The site on this bacterial short chain dehydrogenase poses a problem of mixed chemistry. A helix and the neighboring strand and loops expose aliphatic and aromatic side chains among lysines, carboxylates and amides, and a binder has to accommodate both kinds of surface. The binder here is a nanobody (VHH). All structures and changes in binding are computed predictions, with nothing measured at the bench.

Target sequence, possibly only part of the enzyme: MKLKDKVAVITGSSKGIGAGIAKEYAKEGAKVVVNYASSKESADRVVAEITRNGGTAIAVQADISKIADIKRLFEEVNKAYGKLDILVNNASVWRYEMLAD

Starting nanobody: QVKLQESGGGLVQPGGSLRLSCASSVPIDNLIFMGWYRQAPGKQRELVAGILLGDMTKYADSVKGRFTISRDDAKNTVFLQMNSLTTEDTAVYYCNAVAIEGGVFRQYWGQGTQVTVSS

Predicted complex (target, then binder):
Amino acid sequence: MKLKDKVAVITGSSKGIGAGIAKEYAKEGAKVVVNYASSKESADRVVAEITRNGGTAIAVQADISKIADIKRLFEEVNKAYGKLDILVNNASVWRYEMLAD
Amino acid sequence: QVKLQESGGGLVQPGGSLRLSCASSVPIDNLIFMGWYRQAPGKQRELVAGILLGDMTKYADSVKGRFTISRDDAKNTVFLQMNSLTTEDTAVYYCNAVAIEGGVFRQYWGQGTQVTVSS
């Protein structure tokens, strides 16, 4: 499991490519945050699929265009998982422990 | 758009201390991350310490207990207090900030400041 014990936030992950990334990261052992702006039901379905398959995930509402929402998102991640290792936005990956390139 | 200015590097004996500063041209609350990376000759750049928006901190295992990251929002500045320095801490230290601009991550880097620990 390549991502064992890593905490990952995938923005816009209630559907589409983001949901696919969230599910794949959970398969690799990550603790996942499924982010949605408006579609709680879709996010809850992604979380349910991950947890049904033995993974760990939560859903958190945040509008990524708003810095205050991002602050609240990070606070929720800290409360739930105690850290953040990976942030995926628009399929771009930022891993601050490994950002050198 | 974001400019970062490091200061505080220099030459120090083993066991000594240094304090690095990184001033940002924008308020720190407008950034999702600020922190330091370092790169020693022949090694990859590695995270040293960082503060995420919402005040989560992270430290490299090699610096825990010796280094402390902090912020002064009034000065738009992040500090790295480096204590109990060893020759293994010799590197160029780079300030790094990450912003979200138009929904996209954008990284900003300082020019780097040299820290040399030598007997």
């Amino acid at each position: 499991m390549k991502l064992k014990d890593k905490v990952a936030v995938i923005t816009g992950s209630s559907k589409g490519i983001g949901a696919g990334i969230a599910k794949e990261y959970a398969k690799e052992g990550a603790k996942v945050v499924v982010n949605y702006a408006s579609s709680k039901e879709s996010a809850d379905r992604v979380v349910a699929e991950i947890t049904r398959n033995g993974g760990t995930a939560i859903a958190v509402q945040a509008d990524i265009s708003k810095i205050a929402d991002i602050k609240r998102l990070f606070e929720e991640v800290n409360k739930a998982y105690g850290k953040l290792d990976i942030l995926v936005n628009n399929a771009s990956v930022w891993r601050y422990e490994m950002l050198a390139d | 758009q974001v400019k970062l200015q490091e200061s505080g590097g220099g030459l120090v004996q083993p066991g000594g201390s240094l304090r690095l500063s990184c001033a940002s041209s924008v308020p720190i609350d407008n950034l999702i991350f600020m922190g330091w990376y370092r790169q020693a000759p022949g090694k990859q750049r590695e995270l040293v310490a960082g503060i995420l928006l919402g005040d989560m901190t992270k430290y490299a295992d090699s610096v825990k207990g010796r280094f402390t990251i902090s912020r002064d929002d009034a000065k738009n500045t992040v500090f790295l207090q480096m204590n109990s320095l060893t020759t293994e801490d010799t590197a160029v230290y780079y300030c790094n900030a990450v912003a979200i601009e138009g929904g996209v991550f954008r990284q900003y880097w300082g020019q780097g400041t040299q820290v040399t620990v030598s007997s």

Numbering runs sequentially along each chain and follows no antibody scheme. At the start, the binder's I32, L52, L53 and M56 gather around target F74, while its F105 lies against target L87, N89 and W94. Each design applies one or more swaps to the incumbent, the best nanobody so far.

L53D+V98M ranks far lower than the start. No reliable pose emerges, so the new contacts are unknown. L53 had covered target I67, I70, K71 and F74, and V98 had touched target W94. A carboxylate on that largely nonpolar patch is a plausible cause, though the swaps are not separated.

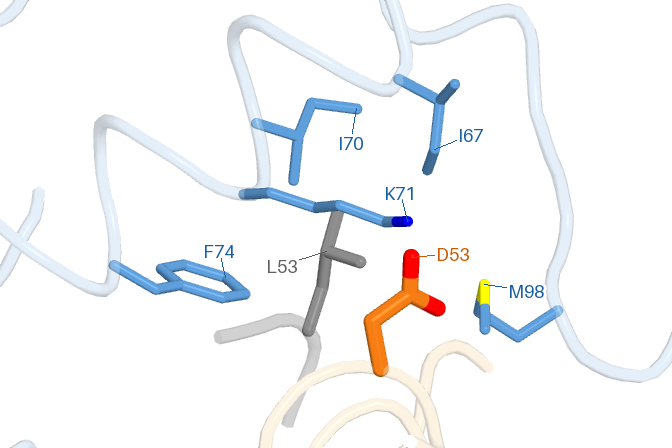
L53D beside target I67, I70, K71 and F74, with the old side chain gray, the new one orange and target residues blue. Only one of the repeated predictions is pictured each time, with dashes for its possible hydrogen bonds; the text counts only contacts that most of the models share.

L52M+R106P is predicted to improve binding and becomes the incumbent. In CDR2, M52 keeps target L84 and W94 but leaves F74 and Y96, while position 106 has no lasting contact before or after. Hydrogen bonds appear from binder N30 to target K71 and from the binder's G54 backbone to target N78. These may explain the gain, but either swap could be responsible.

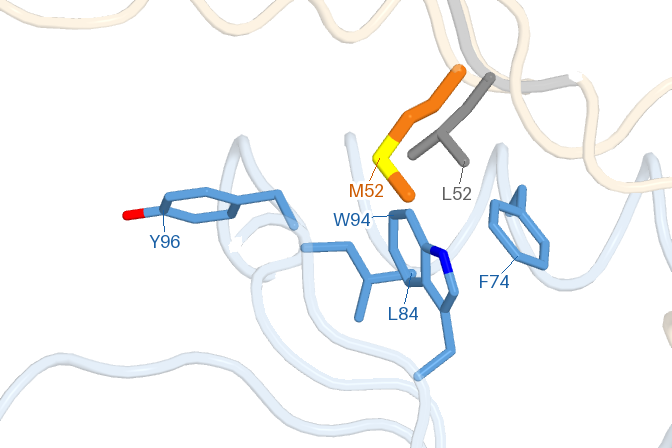
L52M among target F74, L84, W94 and Y96.

With I32V+L53Y, predicted affinity decreases sharply. V32 still meets target F74, and Y53 still meets target K71 and F74, so their own contacts explain little. Binder N30 loses its hydrogen bond and binder M56 leaves target F74 and L84, suggesting that the new shapes disturb their neighbors.

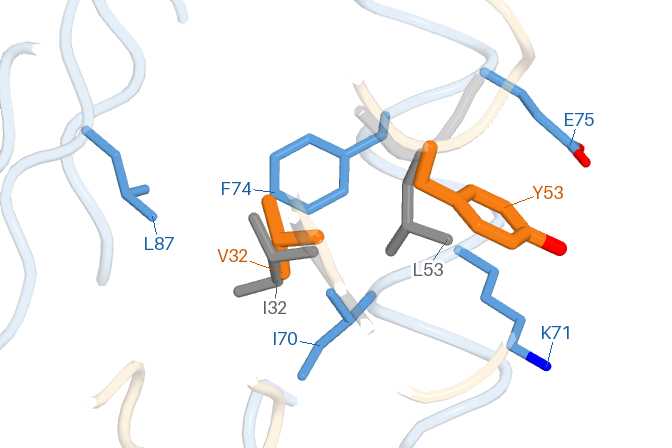
I32V and L53Y near target I70, K71, F74 and E75.

F105Y is predicted to impair binding. This CDR3 ring stays against target L87 and N89 but gives up I70, and the hydrogen bonds from binder N30 and G54 disappear. The added hydroxyl probably fits poorly where the plain ring sat.

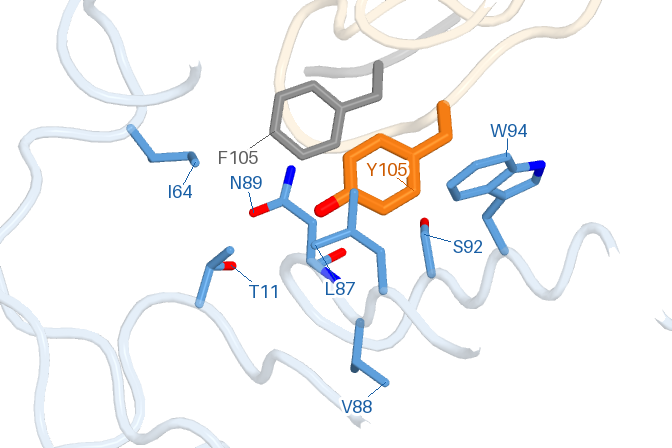
F105Y beside target T11, L87, N89 and W94.

G54R+G103A is predicted to be severely damaging. Both glycines had made backbone hydrogen bonds, G54 to target N78 and G103 to target N89, and the new complex cannot be modelled with confidence. Added side chains might crowd these close approaches or strain the loops, but neither swap can be singled out.

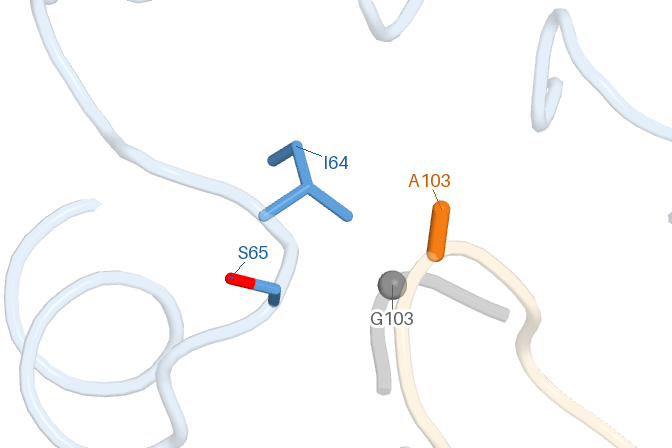
G103A near target I64 and S65.

L53I+G54A ranks lower than the incumbent. I53 keeps leucine's contacts with target K71 and F74, and A54 adds packing on target F74 and E75 while retaining the backbone bond to N78. The visible loss lies elsewhere, in the hydrogen bond from binder N30 to target K71.

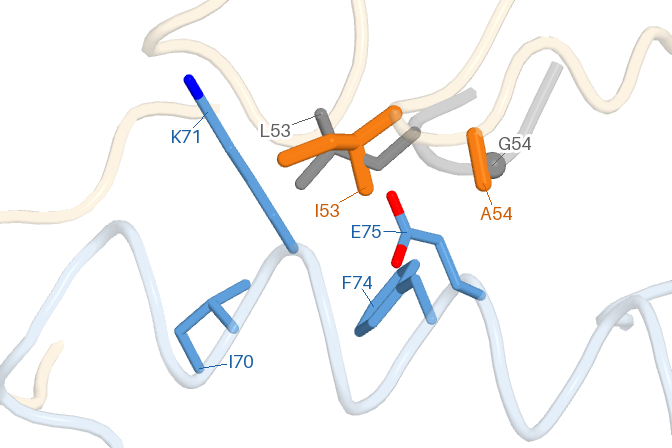
L53I and G54A against target I70, K71, F74 and E75.

Predicted affinity decreases steeply with M52H+L53K, which yields no dependable pose. M52 had rested on target L84 and W94, and L53 on target K71 and F74. Polar replacements likely suit this surface badly, and the new lysine may also be repelled by target K71.

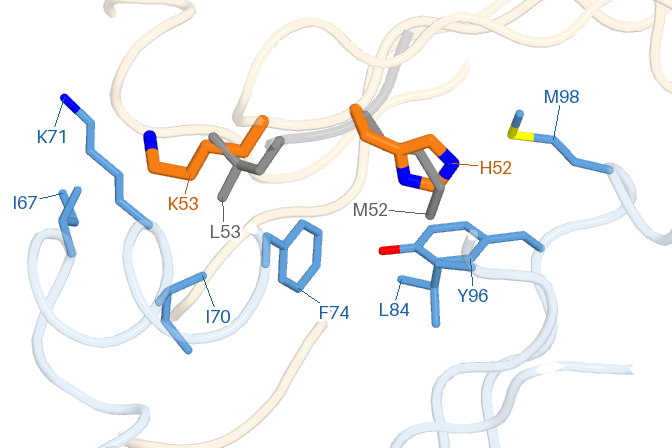
M52H and L53K near target I70, K71, F74 and L84.

G54I is predicted to impair binding. Isoleucine reaches target F74 and E75, but the backbone bond to target N78 goes, binder N30 leaves target I67 and K71, and binder M56 leaves target F74. A side chain branched so close to the backbone may be awkward in this loop.

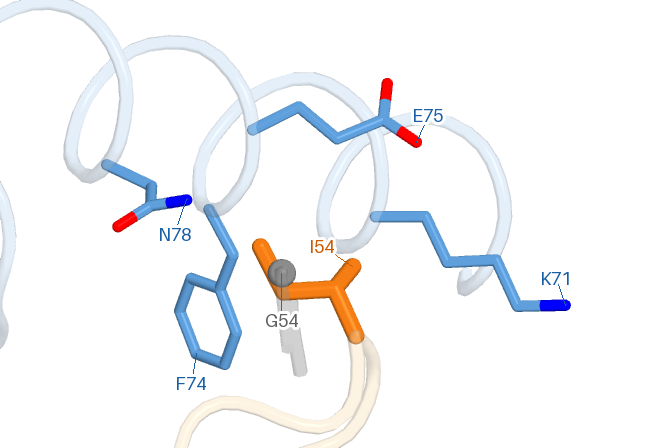
G54I facing target K71, F74, E75 and N78.

G54A alone ranks higher and is carried forward. Alanine trades glycine's backbone hydrogen bond for packing against target F74, E75 and N78, at the cost of binder M56's contact with target L84. Its methyl group seems to fill a small gap beside the helix. This also points to L53I as the liability in the earlier pair.

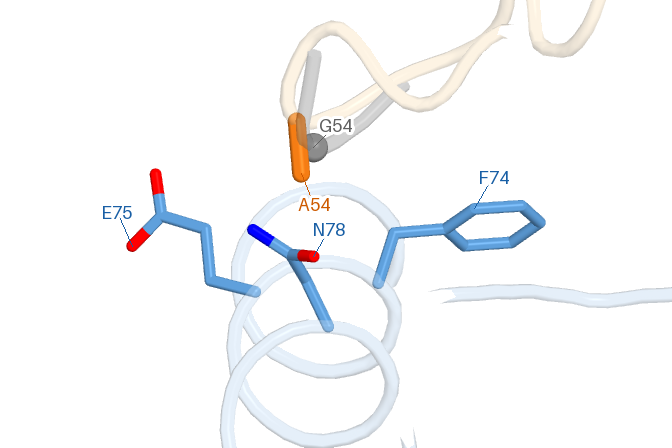
G54A beside target F74, E75 and N78.

A54Y+K58M is predicted to be tolerated, with no clear gain, so the incumbent stays. Y54 keeps alanine's partners, adds target K71 and hydrogen bonds to its backbone. M58 still touches target Y96 but cannot make lysine's salt bridges to target D85 and E97. A gain and a loss may cancel, or both may be minor; either way, position 54 appears to have room for a ring.

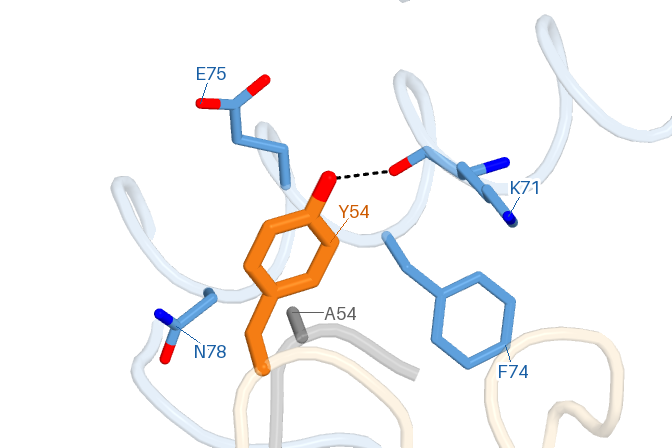
A54Y along target K71, F74, E75 and N78.

Predicted affinity increases with I32L+I100L, the new incumbent. In CDR1, L32 adds target I70 to F74, while in CDR3, L100 moves from target I67 and I70 to K66 and I67. The nanobody resettles, bringing its M56 onto target V77 and L84 and its F105 onto target T11, and shedding some contacts with target W94 and Y96. Leucine and isoleucine are isomers, so the pair's benefit probably comes from shape.

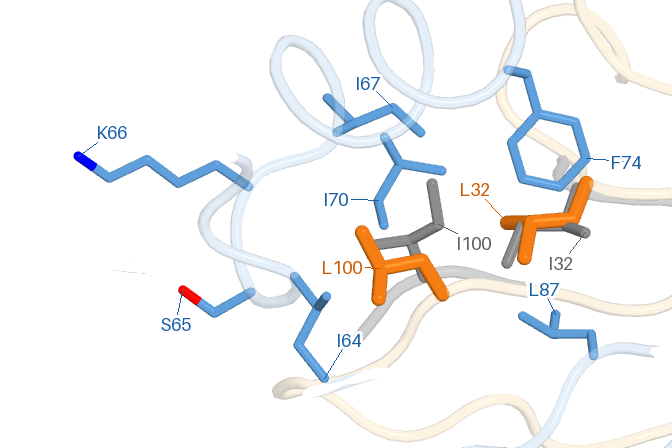
I32L and I100L around target K66, I67, I70 and F74.

N30W+F105N ranks far lower. W30 only grazes target I67 and lacks the hydrogen bond to target K71. N105 makes faint contact with target L87 and N89, where phenylalanine had covered these along with T11 and I70. The pose moves, and binder L100 comes off the helix. Each swap removes a plausible anchor, so their shares of the loss are unknown.

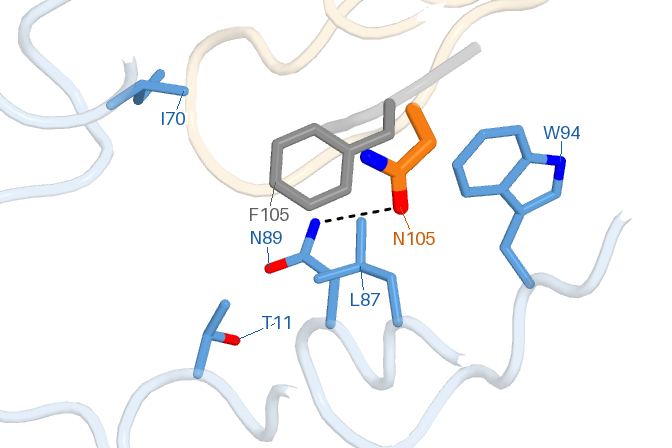
F105N near target T11, I70, L87 and N89.

L53F+L100F is predicted to impair binding. F53 adds target I67, and F100 spreads beyond target K66 and I67 to I64, S65 and I70. However, the binder shifts and its F105 loses target T11 and I70. The wider coverage may come at the expense of fit elsewhere.

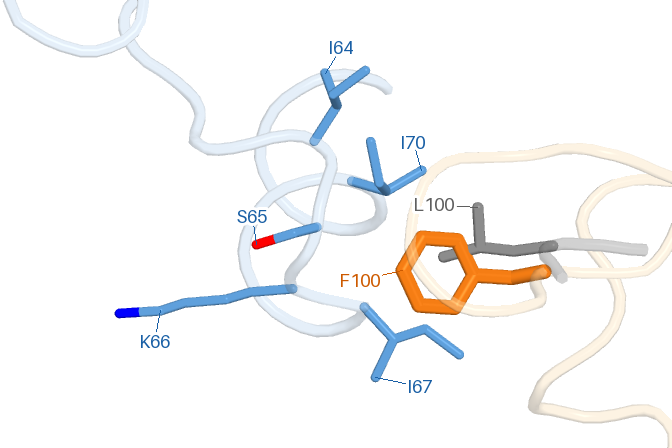
L100F beside target I64, S65, K66, I67 and I70.

L32K is predicted to be highly damaging. Leucine had lain against target I70 and F74, and with lysine no trustworthy pose is found. The likely reason is the cost of stripping water from a charge on a hydrophobic patch.

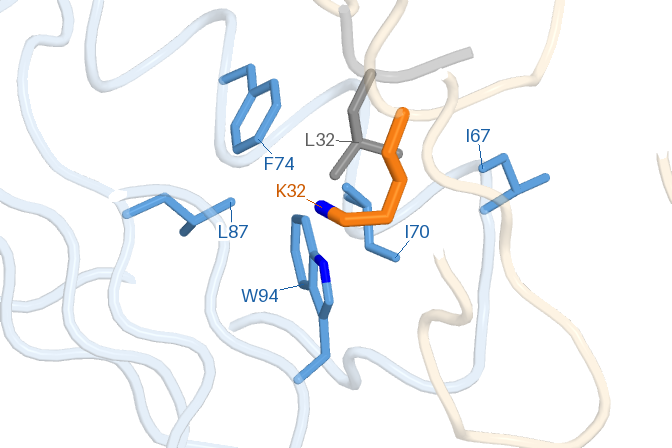
L32K near target I67, I70, F74 and L87.

L53F on its own ranks lower. The ring keeps target I70, K71 and F74 and adds I67, but binder N30 loses target I67 and K71, and binder L32 loses target I70. Phenylalanine appears to displace CDR1, and could account for the L53F+L100F result without any harm from F100.

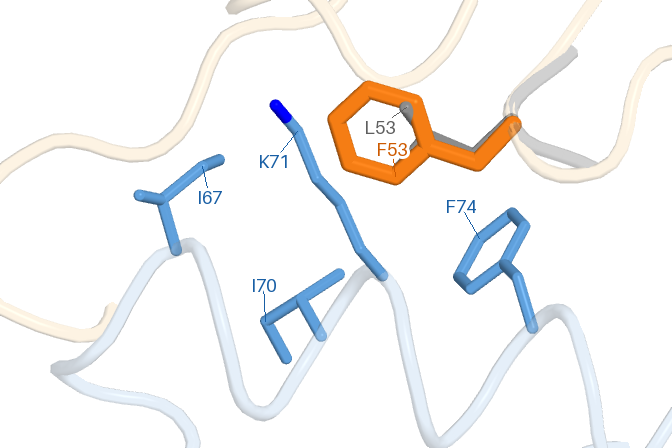
L53F against target I67, I70, K71 and F74.

With F33N+G103L, predicted affinity decreases greatly. N33 touches target L99, where F33 had no stable partner. L103 keeps the backbone bond to target N89 and adds target I64, S65 and A91. Meanwhile binder N30 leaves the helix and binder L32 leaves target F74, losses that seem to outweigh the new packing. Either swap could be the cause.

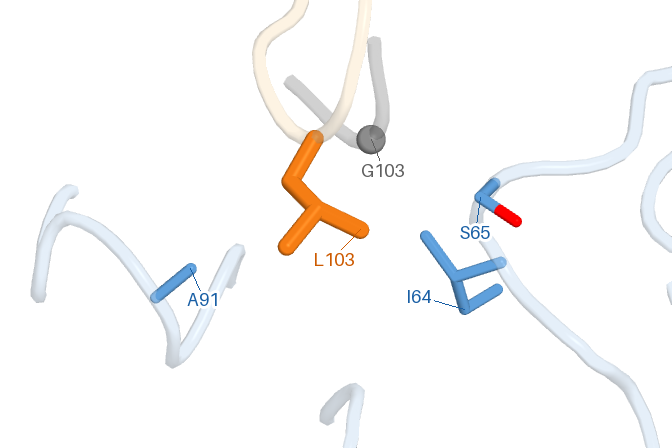
G103L beside target I64, S65 and A91.

V98L ranks about level with the incumbent and is not kept. Leucine reaches target Y96, whereas valine has no persistent contact in this pose. That extra touch apparently contributes little.

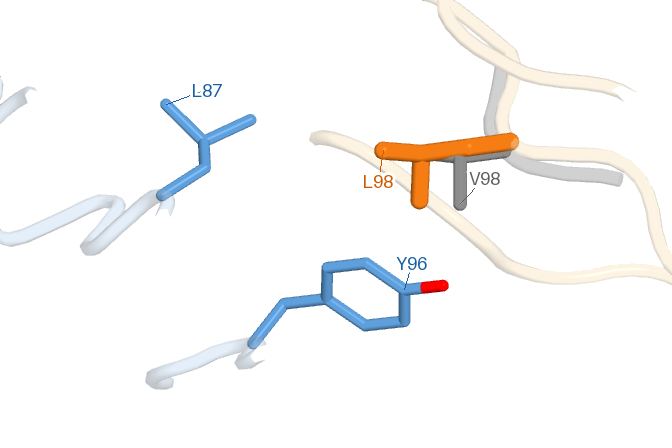
V98L near target L87 and Y96.

L53E is predicted to impair binding severely. Glutamate stays against target K71 and F74 but loses I70. The pose changes, with binder N30 leaving the helix and binder L32 leaving target F74. Despite the nearby target lysine, E53 forms no salt bridge, which suggests that this position serves for nonpolar packing.

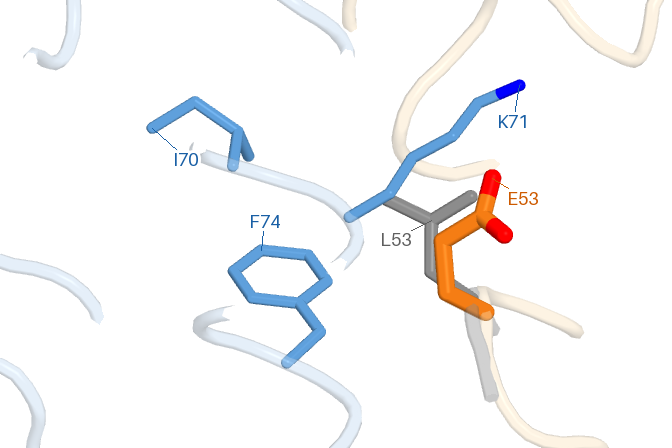
L53E facing target I70, K71 and F74.

V98R leaves predicted affinity essentially unchanged, and the incumbent stands. Neither side chain holds a steady contact, although binder F105 loses target T11. The charge is probably tolerated because it can stay outside the packed interface.

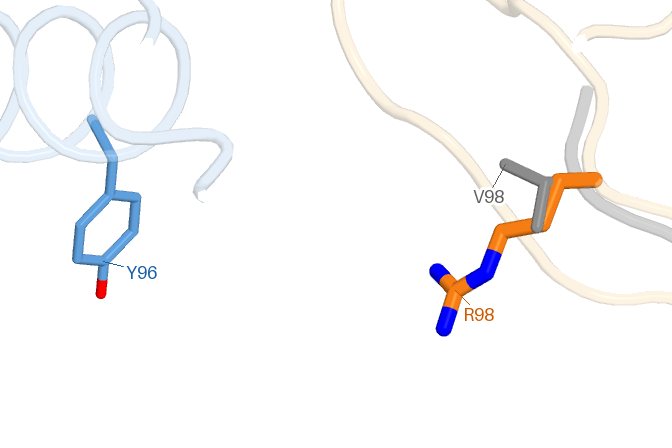
V98R near target Y96.

The best design overall is I32L+L52M+G54A+I100L+R106P. It ranks far higher than the start, and its interface is predicted with confidence.

Final nanobody: QVKLQESGGGLVQPGGSLRLSCASSVPIDNLLFMGWYRQAPGKQRELVAGIMLADMTKYADSVKGRFTISRDDAKNTVFLQMNSLTTEDTAVYYCNAVALEGGVFPQYWGQGTQVTVSS

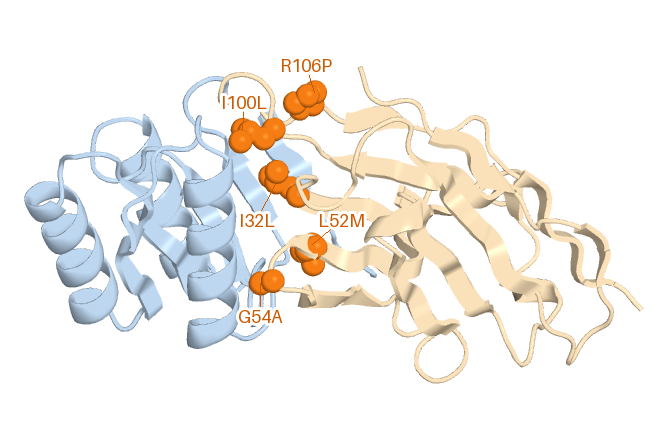
The final complex, with the target pale blue, the binder pale orange and the side chains that differ from the start as orange spheres.

The predictions favor a closely fitted nonpolar surface over target I67, I70 and F74, supplied by binder leucines at 32, 53 and 100, methionines at 52 and 56, and alanine at 54. Leucine is especially preferred at 53, where every design that replaces it ranks lower. At 54, alanine outranks glycine and isoleucine. Binder F105 is best left as an unsubstituted ring against target T11, I70, L87 and N89. Around this packing, binder N30 hydrogen bonds to target K71, the binder's G103 backbone bonds to target N89, and binder K58 pairs with target D85, though no swap tests these in isolation. Binder position 98 accepts leucine or arginine without predicted benefit. The predictions argue against charge at 32 or 53, call for caution in replacing G103, and disfavor added bulk that gains contacts while pulling binder N30, L32 or F105 from their partners.